Target, hemerythrin from Pseudomonadota: MTSTAKKSNQQTESGKPQEATKLLRADHKLVSTLFAQYESSRSKEKRKALVEQICQELTIHAQIEEEVFYPKVQEALKDHELVPEAKVEHETLKHLIAQLDVGEPGEEEFDAKVKVLSEYVKHHVREEQTEIFPKVQSSKLDLQELGAELAQRKEELMEQSGKK

Starting nanobody, numbered sequentially along its chain: EVQLVESGGGVVQPGGSLRLSCAASGFTSSIYFDYWYRQAAGIERELIATIVGSDFTAYVDSVKGRFTISRDNSENTMYLQMNSLRAEDTGLYYCARDDPSREFKEYWGQGTLVTVSS

Computed backbone of the complex, before any changes:
């Protein structure tokens, strides 16, 4: 037996962190599923819990992109158009999330705001997946390493949120 | 029939100002996401500003402090006030509107030309 074999067994074996774009696509899919559950639920209590989870997932997702993903992408692609647009979309997203601090599920205005948030998220996700991700996947970025960094930061943020 | 029509483009010296207008007609939703984009020769089109409803705005860094987006809801007209213009601001300026009730279907104007030269 050798210590080299032990060194090759990183955290990735236990959690199998996905490469960066797959990790981010998984976040997109989770949020899409949560929105669908919100639309199909008749319970005000369940809808309230769902919208709180949706907003938390979106906030954490945006934060790991801003802190980890976008800086690496912008540097690697020498991008001056796509990342700036995505950041403006994140500012808009945060504004839409903040509008849900007022009101409750079942109120016409609140439900309309959830619908607008849902459609905006679909729009943002589609543009990210069709314009940013292909360029990232064809770049020199180490997507496995970047995915591990994203996963670590996401876990830290989820732990901080759970300790409140 | 929905339509966006830009106006107000022209030739201006560096340091000057222009105000662009975007008249929207045929839209029936109560909330819209409106944008200004620009495209210079040889460069891909870039987002420069967005306005949502009557009071939320956001800007890319290259125009912050110089450009102001606004909207007159009673006339359904969007504006872009451009101050301290530079040669690199030269290009075609497009307004765009996303309709959230139709999965953010995009609508575009035909563009108005802004030329900043001495």
């Amino acid at each position: 037996m050798t210590s080299t074999a032990k060194k090759s067994n990183q955290q990735t074996e236990s959690g199998k962190p996905q490469e960066a774009t797959k990790l981010l696509r998984a976040d997109h899919k989770l949020v899409s599923t949560l929105f669908a559950q919100y639309e199909s639920s008749r319970s005000k209590e369940k809808r309230k819990a769902l919208v709180e989870q949706i907003c938390q997932e979106l906030t954490i997702h945006a934060q790991i992109e801003e802190e980890v993903f976008y800086p690496k992408v912008q540097e690697a692609l020498k991008d001056h158009e796509l990342v700036p647009e995505a950041k403006v979309e994140h500012e808009t997203l945060k504004h839409l999330i903040a509008q849900l601090d007022v009101g409750e599920p079942g109120e016409e205005e609140f439900d309309a705001k959830v619908k607008v948030l849902s459609e905006y998220v679909k729009h943002h996700v589609r543009e990210e997946q069709t314009e940013i991700f292909p360029k990232v996947q064809s770049s020199k970025l180490d997507l496995q390493e970047l995915g591990a960094e994203l996963a670590q930061r996401k876990e830290e943020l989820m732990e901080q949120s759970g300790k409140k | 029939e929905v339509q966006l029509v830009e106006s107000g483009g022209g030739v201006v010296q560096p340091g000057g100002s222009l105000r662009l207008s975007c008249a929207a007609s045929g839209f029936t939703s109560s909330i819209y996401f409106d944008y200004w984009y620009r495209q210079a020769a040889g460069i891909e089109r870039e987002l420069i500003a967005t306005i949502v409803g009557s009071d939320f705005t956001a800007y890319v860094d290259s125009v912050k402090g110089r450009f102001t987006i606004s909207r007159d809801n009673s006339e359904n007209t969007m504006y872009l006030q451009m101050n301290s213009l530079r040669a690199e601001d030269t290009g075609l300026y497009y307004c765009a509107r996303d309709d959230p009730s139709r999965e953010f279907k995009e609508y575009w104007g035909q563009g108005t030309l802004v030329t900043v030269s001495s």

No experiments stand behind these structures or binding outcomes; all are computed predictions.

## Variant 1: F56→T

Swapping in F56→T is predicted to leave the nanobody a far weaker binder than the starting design. F56, in CDR2, rests against E91, T92 and H95 on a target helix, and with threonine there is no reliable model of the complex. In this sequence, the small side chain probably cannot make up for the surface the ring covers. The starting design remains the running best.

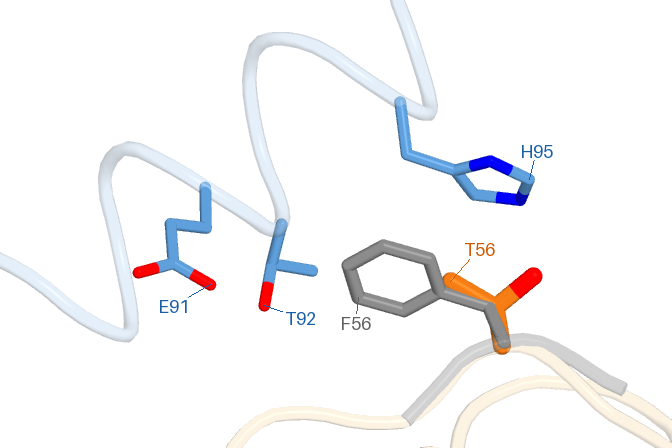
F56→T laid onto the earlier pose, with the old side chain in gray, the new one in orange, and target E91, T92 and H95 in blue. Each close-up shows one of several predicted models, with close polar atoms joined by dashes; the discussion ignores those that don't recur across predictions.

## Variant 2: Y59→I

Predicted binding after Y59→I is far worse than that of the running best. This CDR2 tyrosine only grazes target V88, yet the isoleucine variant cannot be placed on the target with confidence. So slight a contact does not explain the loss; the tyrosine may instead support the nanobody's own structure.

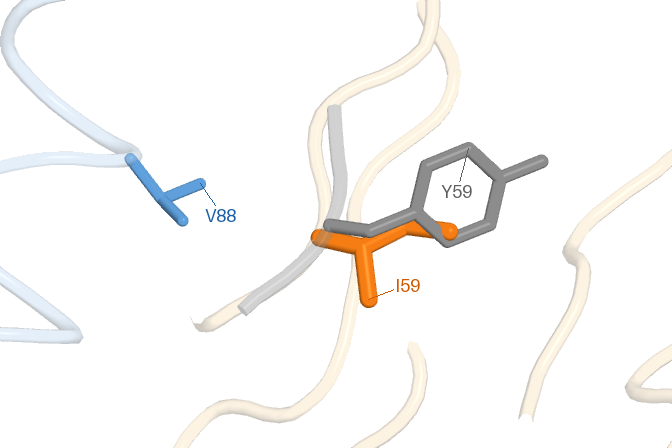
Y59→I beside target V88.

## Variant 3: F104→Y

Benchmarked against the running best, the F104→Y variant ranks far lower for computed binding. F104, in CDR3, lies against target E119 and Y120, while the tyrosine version has no well-defined bound position. The only addition is a hydroxyl, which suggests that the site lacks either room or a hydrogen-bond partner for a polar group at the ring's tip.

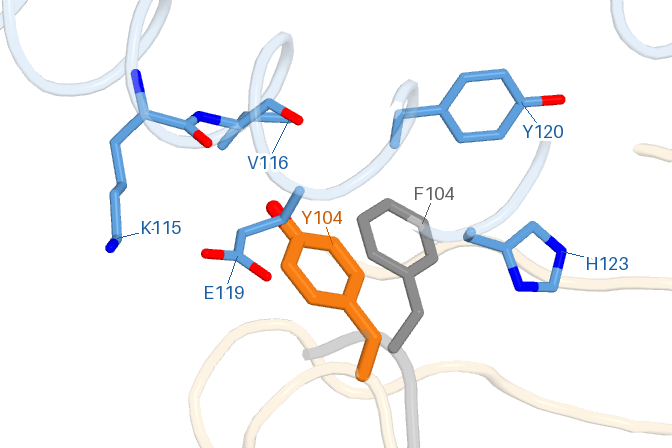
F104→Y laid onto the earlier pose, with target K115, V116, E119, Y120 and H123.

## Variant 4: F33→L

The mutation F33→L is expected to weaken binding greatly. From CDR1, F33 reaches a largely hydrophobic patch formed by target T92, L96, V116 and Y120. Leucine keeps the nonpolar character but gives no trustworthy pose, so the breadth and flat shape of the ring seem to matter as well.

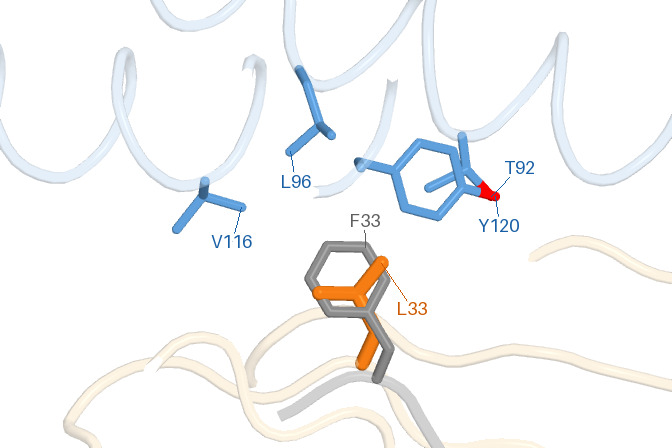
F33→L among target T92, L96, V116 and Y120.

## Variant 5: F104→L

Modelled binding after F104→L falls far below that of the running best. The CDR3 ring that meets target E119 and Y120 is gone, and the placement of the nanobody becomes uncertain. Taken with the tyrosine result, this points to a site that prefers a side chain both aromatic and fully nonpolar.

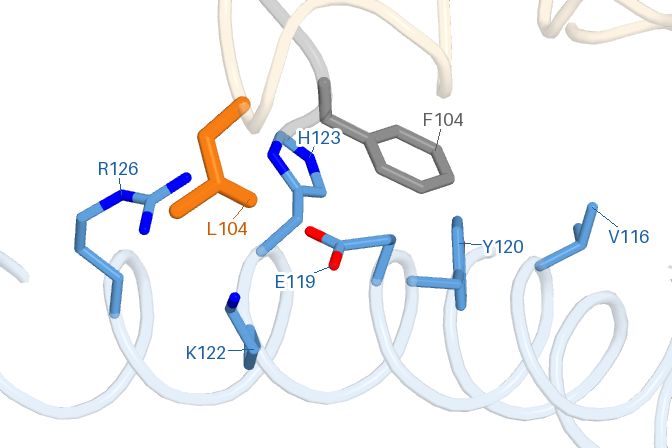
F104→L laid onto the earlier pose, with target V116, E119, Y120, K122, H123 and R126.

## Variant 6: Y59→V

Against the running best, Y59→V ranks far lower for predicted binding. Valine brushes target V88 just as tyrosine does, so the contacts offer no explanation. Both replacements at this CDR2 position are smaller and branched near the backbone, and either feature might disturb the strand that presents the binder's neighbouring A58 and V60 to the target.

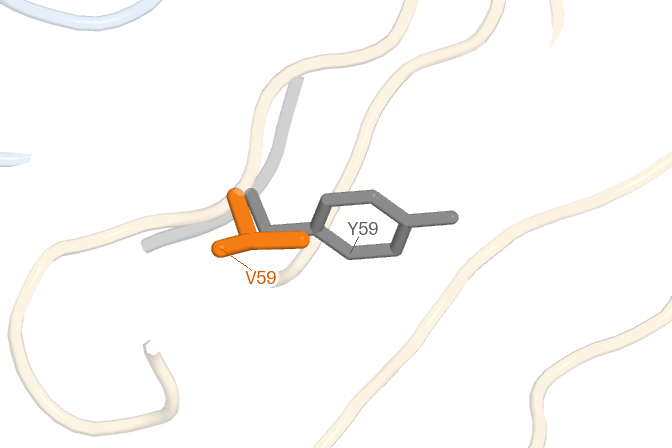
Y59→V, with no target residue close enough to be drawn.

## Variant 7: E103→G

Swapping in E103→G makes the nanobody a stronger predicted binder. This CDR3 position has only a glancing contact with target E119, before and after. Glycine may help by removing a negative charge near that glutamate, or by allowing the loop a more comfortable backbone shape; the contacts do not settle which. E103→G is carried forward into the running best.

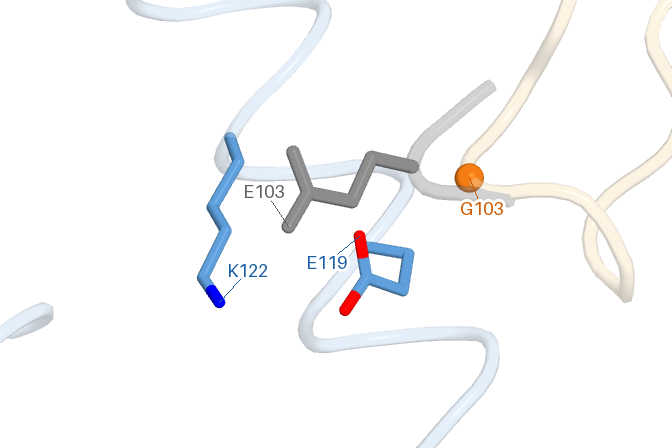
E103→G near target E119 and K122.

## Variant 8: G53→T

Computed binding after G53→T is about on par with that of the running best. Neither residue at this CDR2 position keeps a consistent contact with the target. The adjacent binder residue S54 gains a hydrogen bond to target H95 without evident benefit, perhaps because that bond merely replaces one to water. The mutation is not kept.

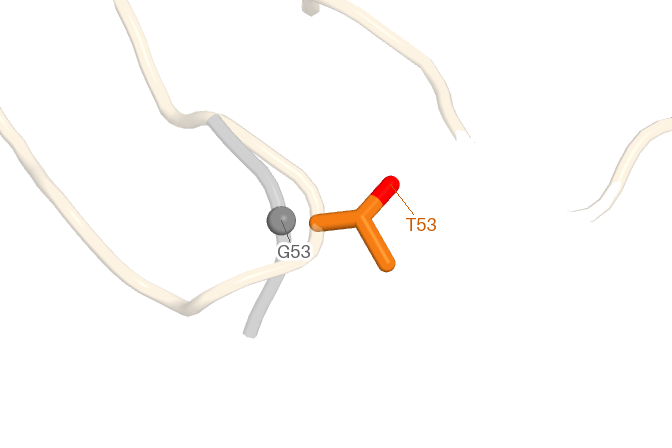
G53→T, with no target residue near enough to appear.

## Variant 9: E106→K

Compared with the running best, the E106→K variant ranks far lower for modelled binding. E106, in CDR3, sits near target E127, so reversing its charge could in principle turn repulsion into attraction. Lysine, however, finds no lasting partner on the target, and binder A58 loses its packing against target E91. That loss may contribute, though it is unclear whether it accounts for so large a drop.

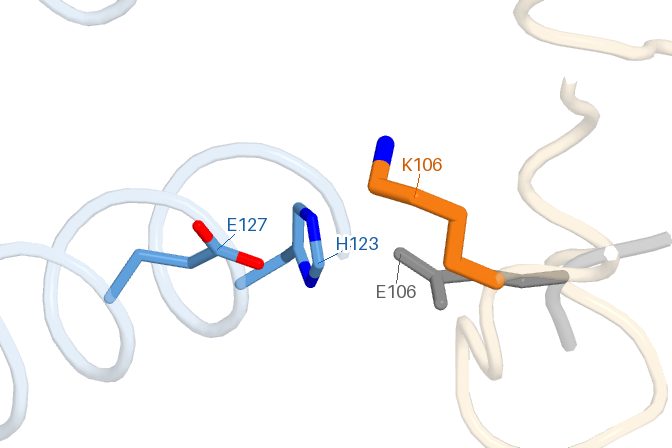
E106→K with target H123 and E127.

## Variant 10: T50→F

Introducing T50→F is predicted to leave a much weaker binder. The compact CDR2 threonine sits against target V88, and with phenylalanine no dependable pose emerges. A plausible reading is that the ring is too bulky for the space between the two proteins.

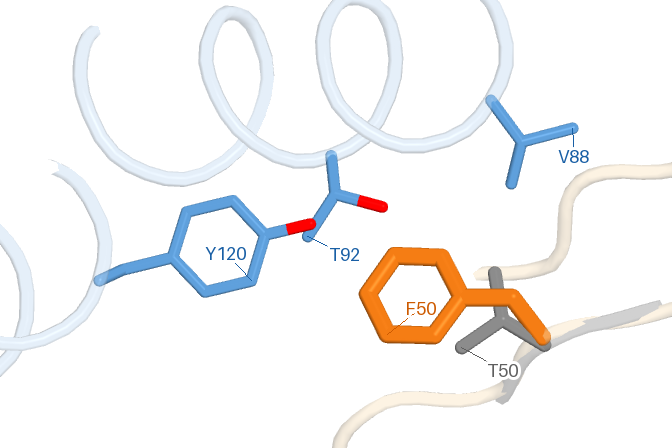
T50→F laid onto the earlier pose, with target V88, T92 and Y120.

## Variant 11: F33→V

Expected binding after F33→V is far worse than that of the running best. Valine has even less reach than leucine toward the patch F33 covers, target T92, L96, V116 and Y120, and again the complex cannot be modelled with confidence. Both results suggest that a smaller aliphatic group cannot stand in for this CDR1 ring.

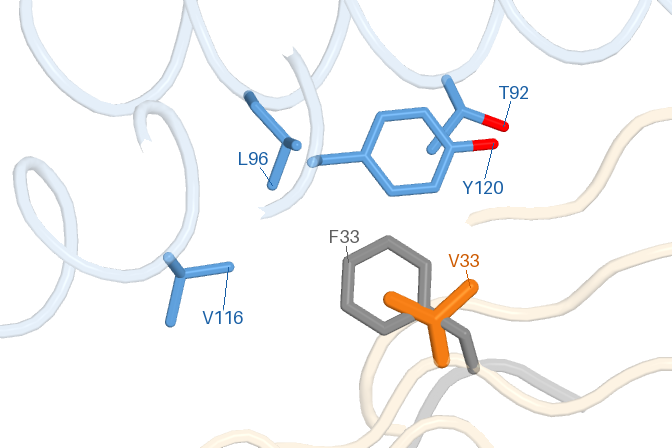
F33→V among target T92, L96, V116 and Y120.

## Variant 12: D98→V

Benchmarked against the running best, the D98→V variant ranks higher for predicted binding. The CDR3 aspartate only skims target H123, and valine holds no regular target contact of its own. The gain appears indirect: nearby binder P100 now packs against target V116, as though the loop settles differently. Shedding a charge at the edge of the interface may also help. The running best now carries E103→G/D98→V.

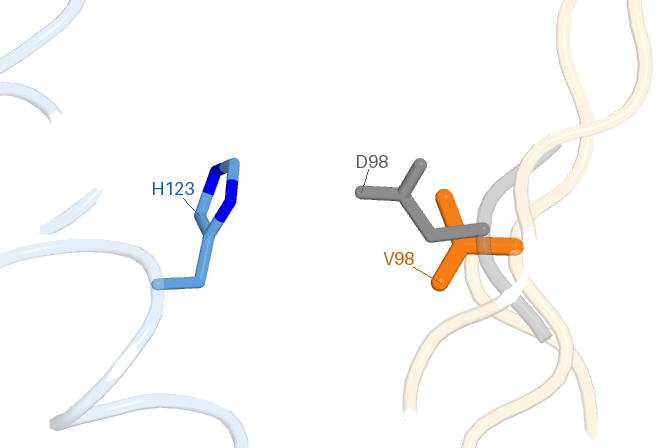
D98→V beside target H123.

## Variant 13: E106→R

Swapping in E106→R is predicted to leave a roughly equally good binder. The CDR3 glutamate makes only light contact with target H123 in the running best, whereas arginine forms salt bridges with target E85 and E127. The nanobody also moves: its Y35 gains a hydrogen bond to target E89, and its F33 leaves target T92, L96 and V116 for E119 and H123.

Arginine's longer reach and forked tip may explain why it finds partners where lysine, in an earlier background, does not. The cost of stripping water from the charges or of rearranging the interface may offset the new bridges. The mutation is not kept.

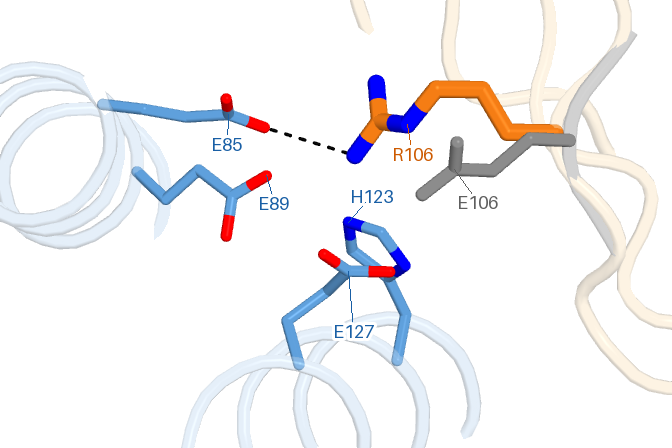
E106→R with the old binder laid onto the new pose, showing target E85, E89, H123 and E127.

## Variant 14: T50→I

Modelled binding after T50→I is far worse than that of the running best. T50 now lightly touches target V88 and T92; isoleucine does the same and also brushes Y120, while the nanobody shifts position. The added bulk thus brings no firm packing. Together with phenylalanine, it suggests that this CDR2 site needs threonine's small size, its hydroxyl, or both.

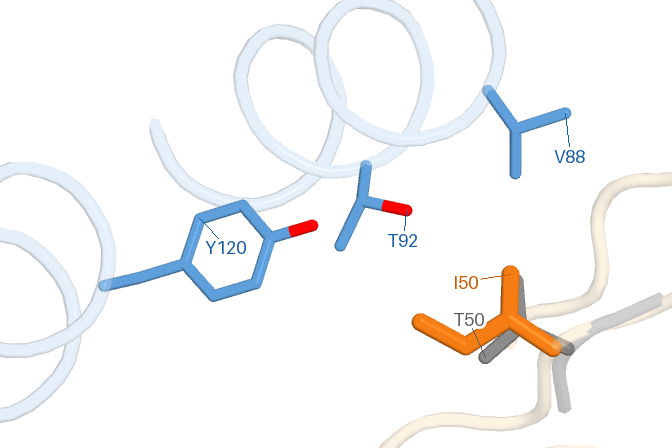
T50→I with target V88, T92 and Y120.

## Variant 15: F56→T

Set against the running best, which carries E103→G/D98→V, the F56→T variant ranks higher for computed binding. Where the CDR2 ring lies across target E91, T92 and H95, threonine packs against L96 and hydrogen-bonds to Q99, contacts that suit a side chain with both a methyl and a hydroxyl. The nanobody repositions, so that its I31 meets target V116 and its F33 trades target T92, L96 and V116 for E119 and H123.

The same mutation is predicted to be very damaging in variant 1. The backgrounds differ only by the two CDR3 mutations, which presumably make this alternative pose accessible, although their separate roles are not isolated. The running best becomes E103→G/D98→V/F56→T.

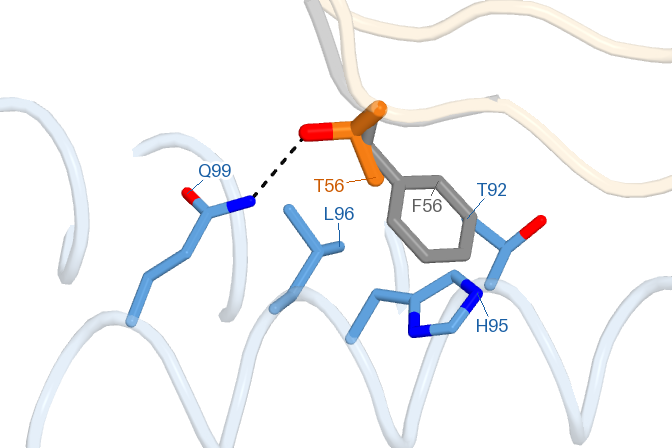
F56→T with the old binder laid onto the new pose, showing target T92, H95, L96 and Q99.

## Variant 16: G103→A

The mutation G103→A is expected to leave a weaker binder. Glycine and alanine both make only marginal contact with target R126, so the contacts do not explain the difference. Since glycine outranks uncharged alanine as well as glutamate, backbone freedom in CDR3 looks a likelier reason for its advantage than charge removal alone.

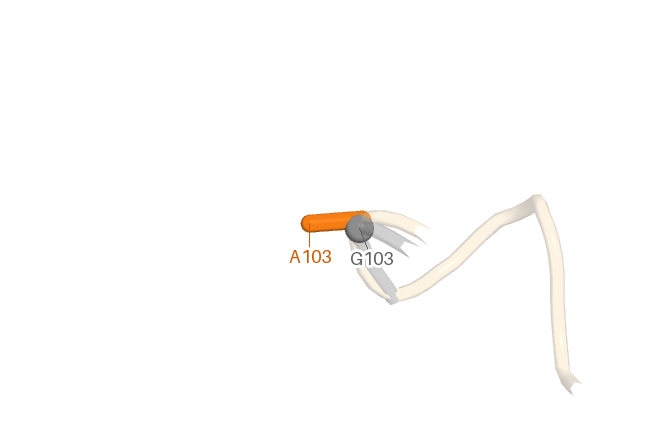
G103→A, with no target residue close enough to be drawn.

## Variant 17: F33→R

Predicted binding after F33→R is far poorer than that of the running best. In the current pose, the CDR1 ring nestles against target E119, Y120 and H123. Arginine could in principle pair with E119, but no convincing complex results. As with leucine and valine, the likely problem is the loss of aromatic packing, here compounded by a charge that is costly to bury.

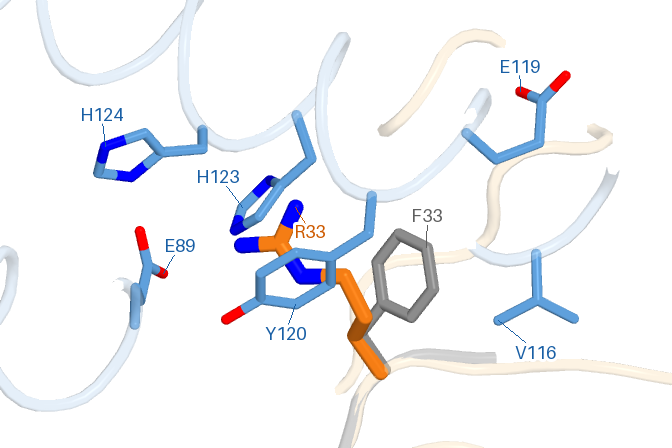
F33→R laid onto the earlier pose, with target E89, V116, E119, Y120, H123 and H124.

## Variant 18: P100→R

Relative to the running best, the P100→R variant ranks far lower for modelled binding. Arginine keeps proline's packing against target E119, but brings a positive charge close to target K115. That repulsion, and the loss of proline's restraint on the CDR3 backbone, may both contribute. Proline stays.

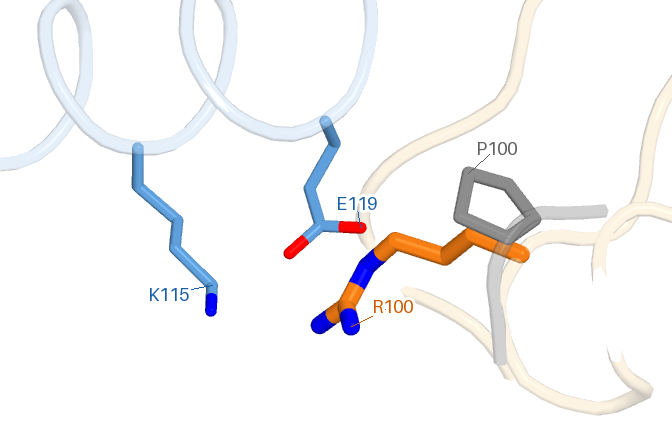
P100→R near target K115 and E119.

## The overall best design

The best design is variant 15, carrying F56→T/D98→V/E103→G, and it is predicted to bind far better than the starting nanobody, with a confidently modelled interface.

Its sequence: EVQLVESGGGVVQPGGSLRLSCAASGFTSSIYFDYWYRQAAGIERELIATIVGSDTTAYVDSVKGRFTISRDNSENTMYLQMNSLRAEDTGLYYCARVDPSRGFKEYWGQGTLVTVSS

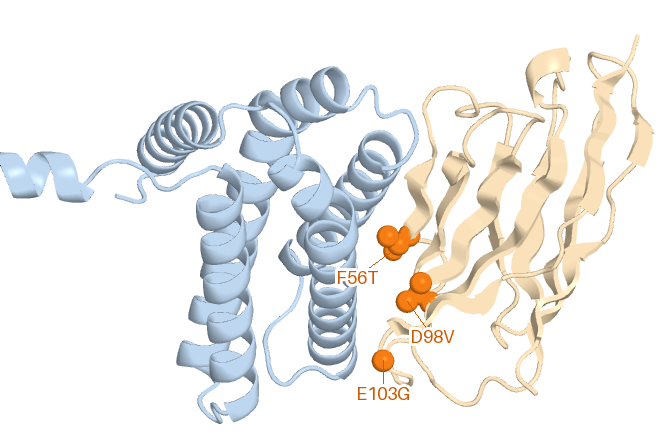
The whole final complex, with the target in pale blue, the binder in pale orange, and the side chains that differ from the start as orange spheres.

## What the target wants from a binder

The predictions favor phenylalanine at binder positions 33 and 104, set against the target helix bearing E119, Y120, K122 and H123. Every replacement tried at either position sharply lowers predicted binding. Smaller nonpolar binder residues surround these rings in the best design: I31 on target V116, V52 on Y120, V98 on H123 and P100 on E119.

Elsewhere, binder Y35 hydrogen-bonds to target E89 and H123, Y37 to E85, and the T57 backbone to H95. Binder L47 packs against target E85 and V88, and A58 against E91. These positions are not varied, so their individual worth is unknown. Threonine at binder position 56, meeting target L96 and Q99, is favored with V98 and G103 present and strongly disfavored in the starting sequence.

The predictions also favor a flexible glycine at binder position 103, a compact threonine at 50 and tyrosine at 59, despite their modest contacts. They argue against larger hydrophobic groups at 50, small branched ones at 59, and arginine at 100 near target K115. Binder E44 and E106 remain close to the like charges of target E81 and E127, but charge reversal is no assured remedy: position 44 is untested, and at 106 arginine only matches glutamate in predicted binding while lysine falls far short.